Student: The target is the ethanolamine utilization protein EutQ: MTGVTVTKPSYSAAEDRDFGPAKIEHRTAGTALSKLGTYFMVFQEDFYSDPWQLQYEESIFVIKGQLRIREGDKVTVGDPGDLVVLPKGVIVEYGGDIGTEVVLSITPVNWRDEI

The starting binder is a nanobody: EVQLVESGGGVVQPGGSLRLSCVASRINYRLVQIAWYRQTPGNQRDWLATITNDGRKLYADSVKGRFTVSRDNAKNTVYLQMNSLRPEDTALYYCRDQYYNYWGQGTLVTVSS

Co-folded model of the target and the binder:
């Protein structure tokens, strides 16, 4: 739990979960990071997640495909290379083209402990 | 394991009202962000309404104006008030805590004359 470490993609059935239209992996789970959490997502369906109010700050870097973040009637589009930022408290639905891959980070990763 | 428990379903006539309740199976689990869904046989669950931890409320267009979600934190309970019910509202109704993905078993609402 000390020093610089590397985590590798696994997308294992035991660690992975569905998140609306996407499969998500907590890529910093079990590391020494206590506040920053980093997740990878791959979109497998072409629908939006249910509305979710963020309990943390979030950034999303788009690796490939197209990310779409919906706030009511407004849709924010992220293309490859874009960084999409989501402040705490916004209510969003997550979507994207099938095959879209993103990396997202949140802080604090232990947000459930603060409620 | 925590499970959610819905109650308040039943049979009503068109134009009637029902209030559904959602509680946790364990007294020490506080409901946080609760969403309501309904499901008819052979179909996916449809999202209806969400109440956030800080009390903001969101509704699907199909129920806006007729359904109201609310919470009573002292009782650790979330409600779905359903007014002006129509035969199309007949379904199994579920609540879900979005923080931990806990679901209930559902409560049946039947709207028929």
């Amino acid at each position: 739990m000390t020093g610089v470490t590397v985590t590798k993609p696994s997308y294992s059935a035991a660690e992975d979960r569905d998140f609306g239209p996407a499969k998500i992996e907590h890529r910093t789970a079990g590391t020494a990071l206590s506040k920053l959490g980093t997740y990878f997502m791959v979109f497998q369906e072409d629908f939006y997640s249910d509305p979710w109010q963020l309990q943390y700050e979030e950034s999303i870097f788009v690796i490939k495909g197209q990310l779409r973040i919906r706030e009511g009637d407004k849709v924010t589009v992220g293309d490859p290379g874009d960084l999409v930022v989501l402040p705490k408290g916004v209510i969003v639905e997550y979507g994207g083209d099938i095959g879209t891959e993103v990396v997202l980070s949140i802080t604090p990763v232990n947000w459930r402990d603060e409620i | 394991e925590v499970q959610l428990v819905e109650s308040g379903g039943g049979v009503v006539q068109p134009g009637g009202s029902l209030r559904l309740s959602c509680v946790a199976s364990r007294i020490n689990y506080r409901l946080v962000q609760i969403a309501w869904y309904r499901q008819t046989p052979g179909n996916q669950r449809d999202w209806l309404a969400t109440i956030t931890n800080d009390g903001r409320k969101l509704y699907a267009d199909s129920v806006k104006g007729r359904f109201t979600v609310s919470r009573d934190n002292a009782k650790n309970t979330v409600y779905l008030q359903m007014n002006s019910l129509r035969p199309e509202d007949t379904a199994l109704y579920y609540c879900r805590d979005q923080y931990y993905n806990y679901w209930g078993q559902g409560t049946l609402v039947t709207v028929s004359s």

Where do they meet?

Tutor: The site spans EutQ's strand residues W52, Q53, G89 and I91, loop residues D50, P51, Q55 and I115, and helical W111 and R112. All three nanobody CDR loops take part, along with framework residues Y37 and W47. Numbering is sequential along each chain, without an antibody scheme. The structures and binding outcomes are all predictions, with no experimental measurements behind them. Each candidate is built on and compared with the incumbent, the best design so far.

Student: What would you anticipate from R56L?

Tutor: A large predicted decline. In CDR2, R56 rests against the target's I91, whereas the leucine candidate has no reliable docking arrangement. Leucine ought to suit a hydrophobic neighbor, so that contact doesn't explain the loss.

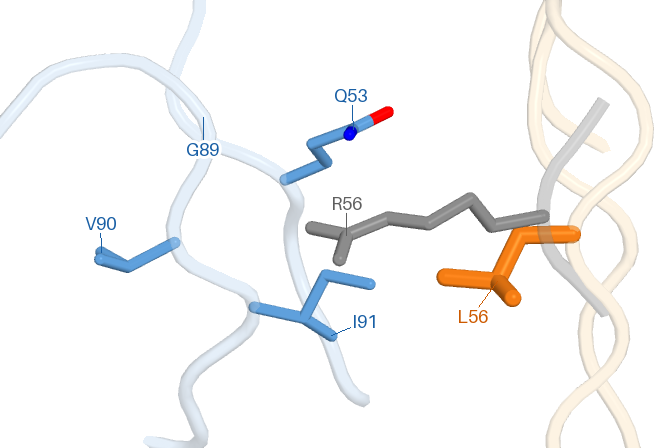
R56L near target Q53, G89, V90 and I91, with the old side chain gray, the new one orange and target residues blue. Only one of the repeated predictions is pictured each time, with dashes for its possible hydrogen bonds; the text goes by what most predictions agree on, which may be fewer bonds.

Student: How does Q98L bind compared with the incumbent?

Tutor: Much more weakly, by prediction. Q98 in CDR3 hydrogen-bonds to the backbone of target P51 and lies against W52. Leucine's side chain cannot make that bond, which may be why no convincing complex emerges.

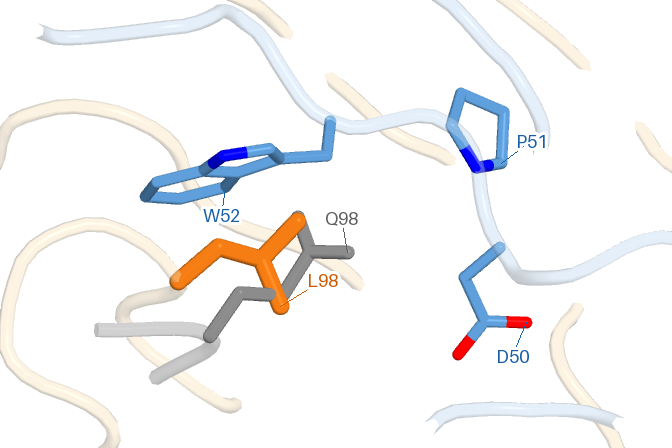
Q98L beside target D50, P51 and W52.

Student: Should R56M go into affinity maturation?

Tutor: No, it is predicted to undermine binding severely. Methionine is long and flexible like the arginine touching target I91, but uncharged. The binder's placement becomes uncertain, leaving no new contacts to interpret.

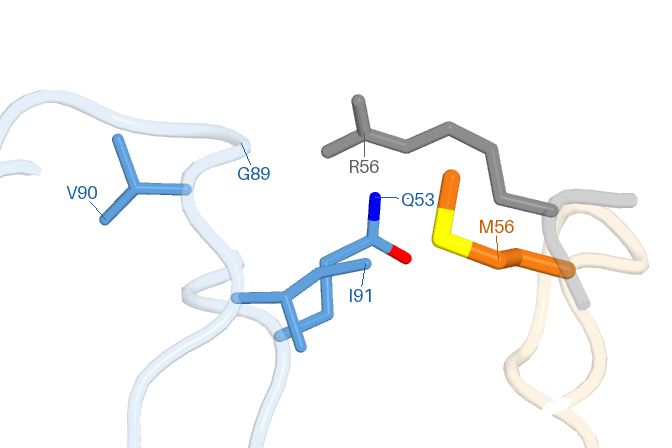
R56M beside target Q53, G89, V90 and I91.

Student: Is T52D/R56Q/Y100I a gain-of-binding candidate?

Tutor: No, it loses heavily in predicted binding. The original residues touch target Q53, I91 and R112, respectively. The candidate has no dependable bound structure, and the blame cannot be divided among its substitutions.

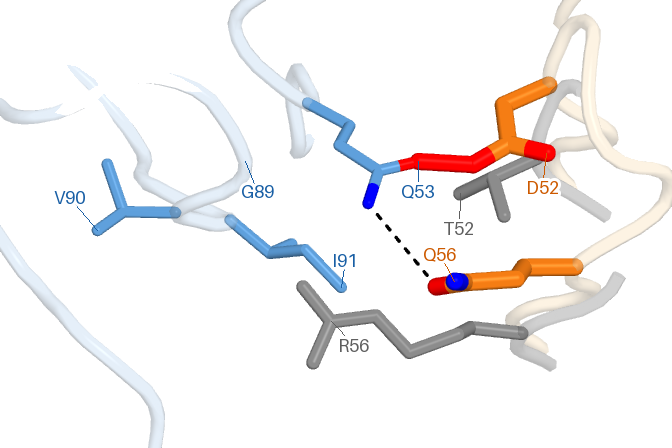
T52D and R56Q beside target Q53, G89, V90 and I91.

Student: What does T52K/Y99E/Y100E do to affinity?

Tutor: It sharply lowers predicted affinity, and the docking becomes unreliable. Binder T52 normally meets target Q53, while the CDR3 tyrosines cover W52, Q55, W111, R112 and I115. Burying glutamates on that largely hydrophobic surface could be costly despite R112's positive charge, though no substitution is isolated here.

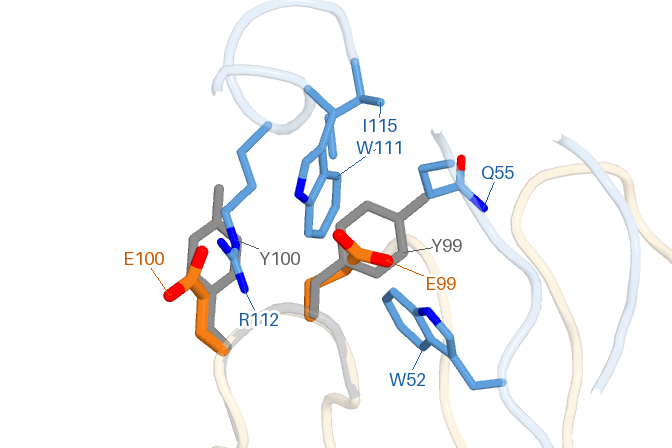
Y99E and Y100E laid onto the earlier design's pose, beside target W52, Q55, W111, R112 and I115.

Student: What would you expect from L58A?

Tutor: A steep decline in modelled binding. L58 in CDR2 leans on target I91. The alanine candidate finds no trustworthy placement, perhaps because a methyl group is too short to preserve that packing.

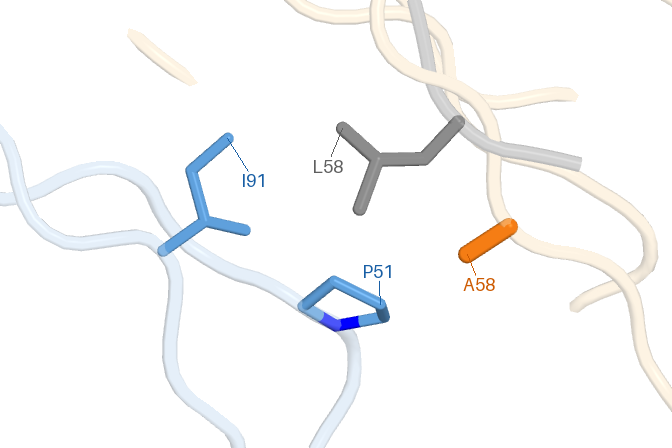
L58A beside target P51 and I91.

Student: How does Y99V compare with the incumbent?

Tutor: It is predicted to bind far more tightly and becomes the incumbent. Valine gives up tyrosine's contacts with target W52 and Q55, including the Q55 hydrogen bond. It keeps W111, I115 and the backbone hydrogen bond to R112, and adds packing against R112. Binder Q33 also settles against target Q53. A compact hydrophobic residue seems to fit better here, even at the price of a hydrogen bond.

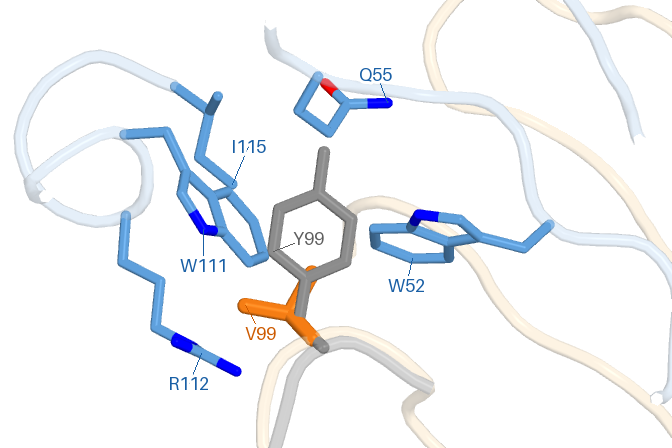
Y99V beside target W52, Q55, W111, R112 and I115.

Student: Should R96Y be carried forward?

Tutor: No, it is predicted to weaken binding. R96 in CDR3 forms a salt bridge with target D50, while tyrosine makes no lasting contact. Binder V99 gains packing against target W52, apparently too little to replace the charge pair.

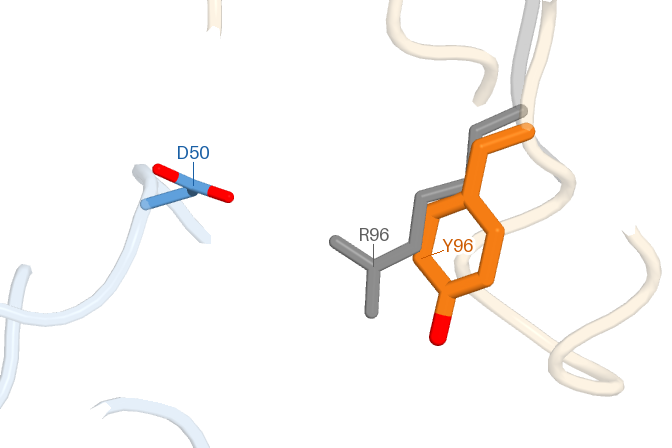
R96Y beside target D50.

Student: Does R56I count as a gain of binding?

Tutor: No, predicted binding is about level, so arginine stays. Isoleucine preserves the contact with target I91, suggesting that charge is dispensable here. The contacts don't explain why leucine and methionine fare so badly, although those candidates also carry the binder's original Y99.

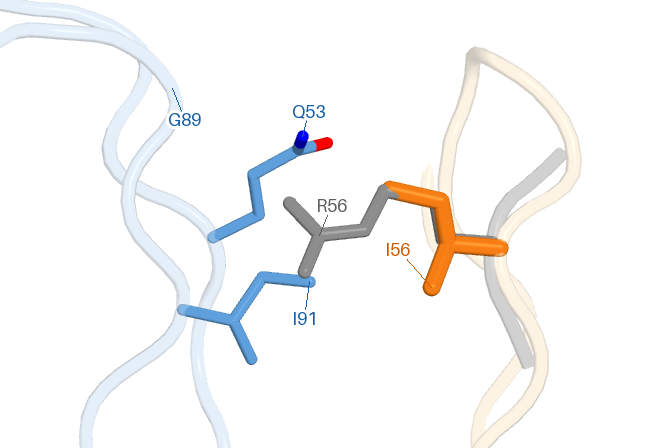
R56I beside target Q53, G89 and I91.

Student: What does Q33R do to affinity?

Tutor: It greatly lowers computed affinity. Q33 in CDR1 nestles against target W52 and Q53 and hydrogen-bonds to the latter's backbone. Arginine gives no credible complex, possibly because it is too long for that space.

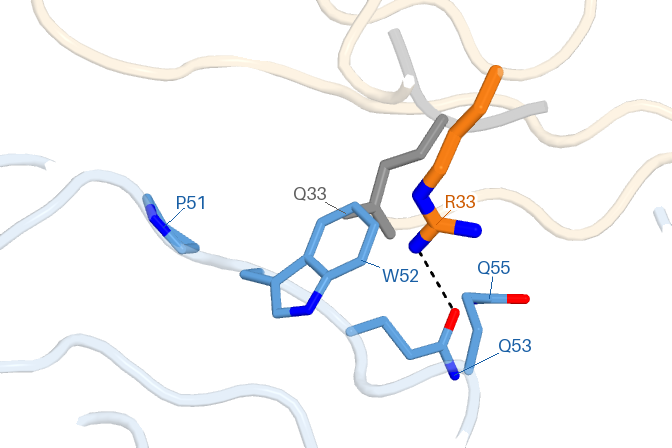
Q33R beside target P51, W52, Q53 and Q55.

Student: What would you anticipate from N53L/R56V/R96W?

Tutor: A predicted decline. Leucine reaches target I115 where asparagine only grazes Q53 and Q55, and valine keeps the I91 contact. Tryptophan lies against target D50 without a salt bridge. That loss is a plausible cause, given R96Y, but contacts also shift elsewhere and the effects cannot be separated.

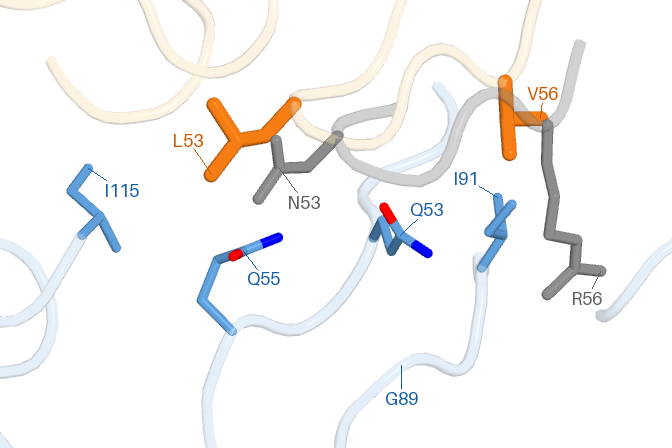
N53L and R56V beside target Q53, Q55, G89, I91 and I115.

Student: How does L58A bind now that the binder has V99?

Tutor: More weakly than the incumbent, in the prediction. Leucine here spans target P51 and I91, whereas alanine reaches only P51. That supports the idea that alanine is too small.

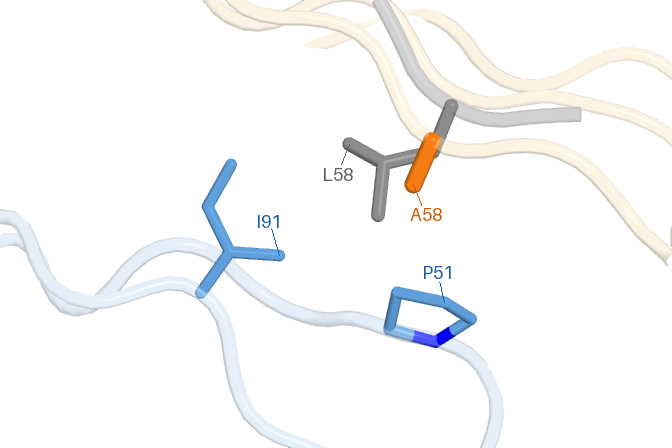
L58A beside target P51 and I91.

Student: Should D54P/R96E/Y100D go into maturation?

Tutor: No, it is predicted to damage binding badly, with no settled docking. It removes the side chains that hydrogen-bond to target Q53, pair with D50 and rest against R112. Glutamate might repel D50 and proline might distort CDR2, but neither effect is isolated.

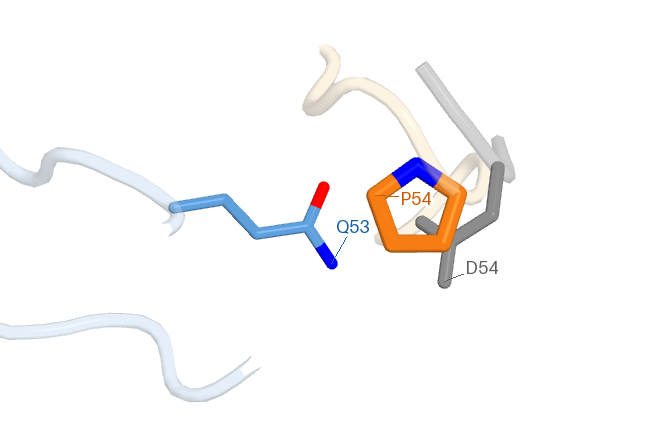
D54P laid onto the earlier design's pose, beside target Q53.

Student: Is V99M a gain-of-binding substitution?

Tutor: No, it loses predicted binding. Like tyrosine, methionine touches target W52, Q55, W111 and I115 and keeps the backbone bond to R112, but lacks valine's packing against R112. Shape seems to matter more than reach.

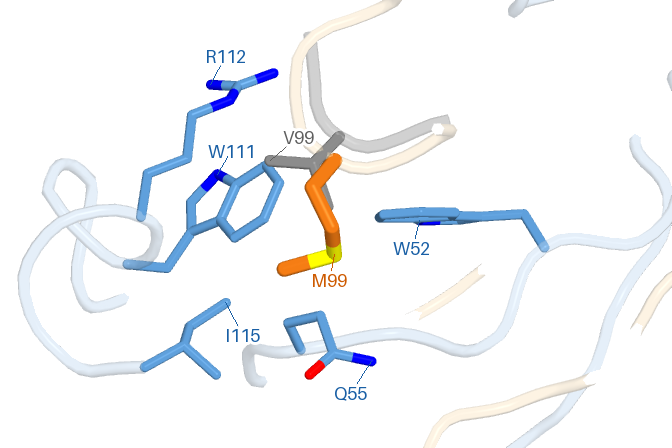
V99M beside target W52, Q55, W111, R112 and I115.

Student: How does Q33P affect affinity?

Tutor: Predicted affinity falls sharply. Glutamine's packing and its bond to the backbone of target Q53 give way to glancing contact with Q53 and Q55. Binder V32 also loses target I115, which binder R30 picks up, hinting that proline rearranges CDR1.

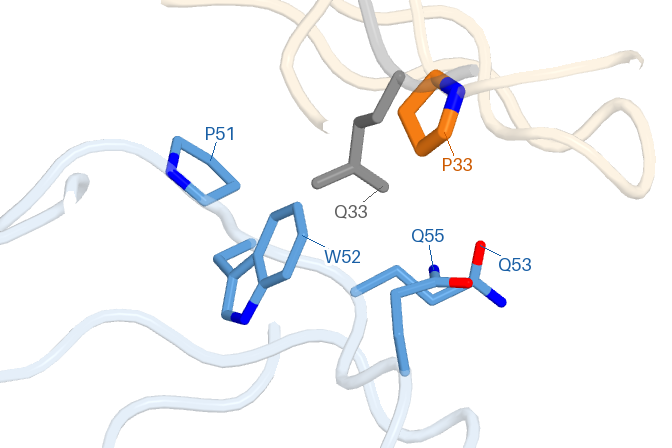
Q33P beside target P51, W52, Q53 and Q55.

Student: What would you expect from L58V?

Tutor: A predicted improvement, making it the incumbent. Valine touches target P51 and I91 just as leucine does, so the contacts don't explain the gain. Its more rigid side chain may fit better while retaining reach that alanine lacks.

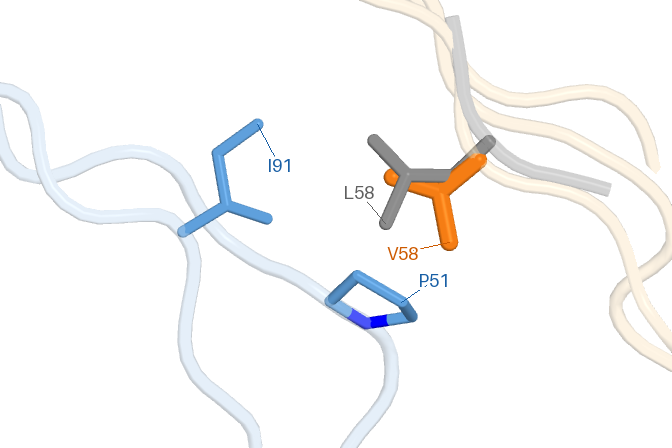
L58V beside target P51 and I91.

Student: How does N28D/V32G/N53I compare?

Tutor: It is predicted to bind more tightly and takes over as incumbent. Binder position 28 has no persistent contact either way, and glycine gives up valine's contact with target I115. Isoleucine skims target Q53, Q55 and I115, where asparagine skims only Q53. Binder Q33 trades packing against target Q53 for a hydrogen bond to the P51 backbone, and binder V58 loses P51. The loops may be seated better, but no single substitution earns the credit.

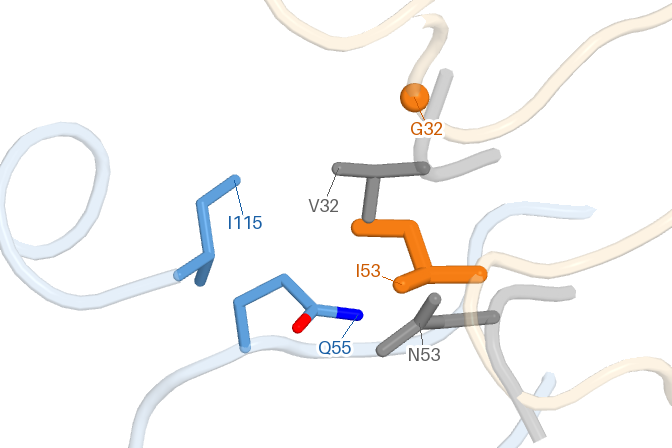
V32G and N53I beside target Q55 and I115.

Student: Should R56I go into this incumbent?

Tutor: It is optional, since predicted binding is essentially unaffected, and the incumbent stays. Isoleucine again keeps the contact with target I91. Binder V58 regains target P51, but binder T52 and V58 lose I91, and binder D54 loses its hydrogen bond to target Q53.

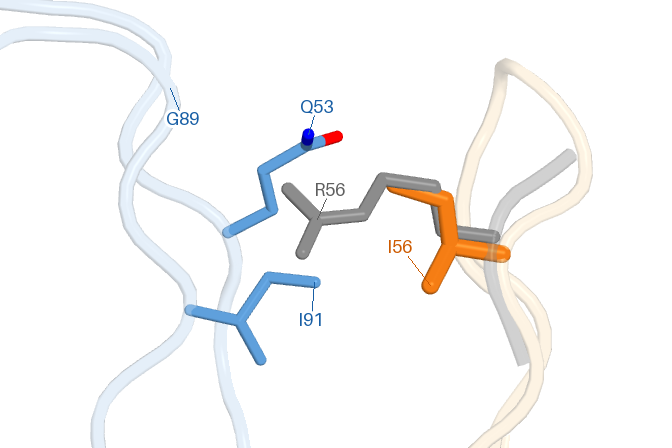
R56I beside target Q53, G89 and I91.

Student: Which design is best overall?

Tutor: The one carrying N28D/V32G/N53I/L58V/Y99V, which has a confidently modelled interface and is predicted to bind far better than the start. Its sequence is: EVQLVESGGGVVQPGGSLRLSCVASRIDYRLGQIAWYRQTPGNQRDWLATITIDGRKVYADSVKGRFTVSRDNAKNTVYLQMNSLRPEDTALYYCRDQVYNYWGQGTLVTVSS

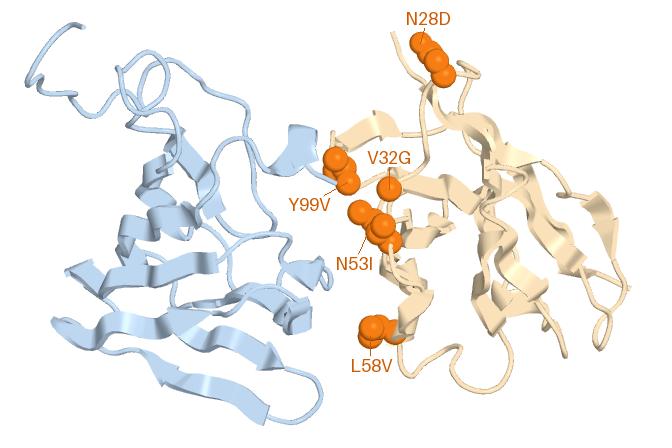
The whole final complex, with the target pale blue, the binder pale orange and side chains that differ from the start as orange spheres.

Student: So what does EutQ want from a binder?

Tutor: The predictions favor a polar center with compact hydrophobic residues beside it. Binder R96 pairs with target D50, supported by a hydrogen bond from binder Y37 and packing from W47. Binder Q33 and Q98 hydrogen-bond to the target backbone while lying against its W52.

Valine is the preferred residue among those tried at binder position 99, facing target W111, R112 and I115, and at position 58, facing I91. Binder position 56 accepts arginine or isoleucine, at least with V99 present.

The predictions argue against losing the salt bridge, replacing either glutamine, shrinking position 58 to alanine or putting a long side chain at 99. Leucine and methionine at 56 fare poorly in the starting design, and acidic CDR3 substitutions look risky, though they appear only in combinations.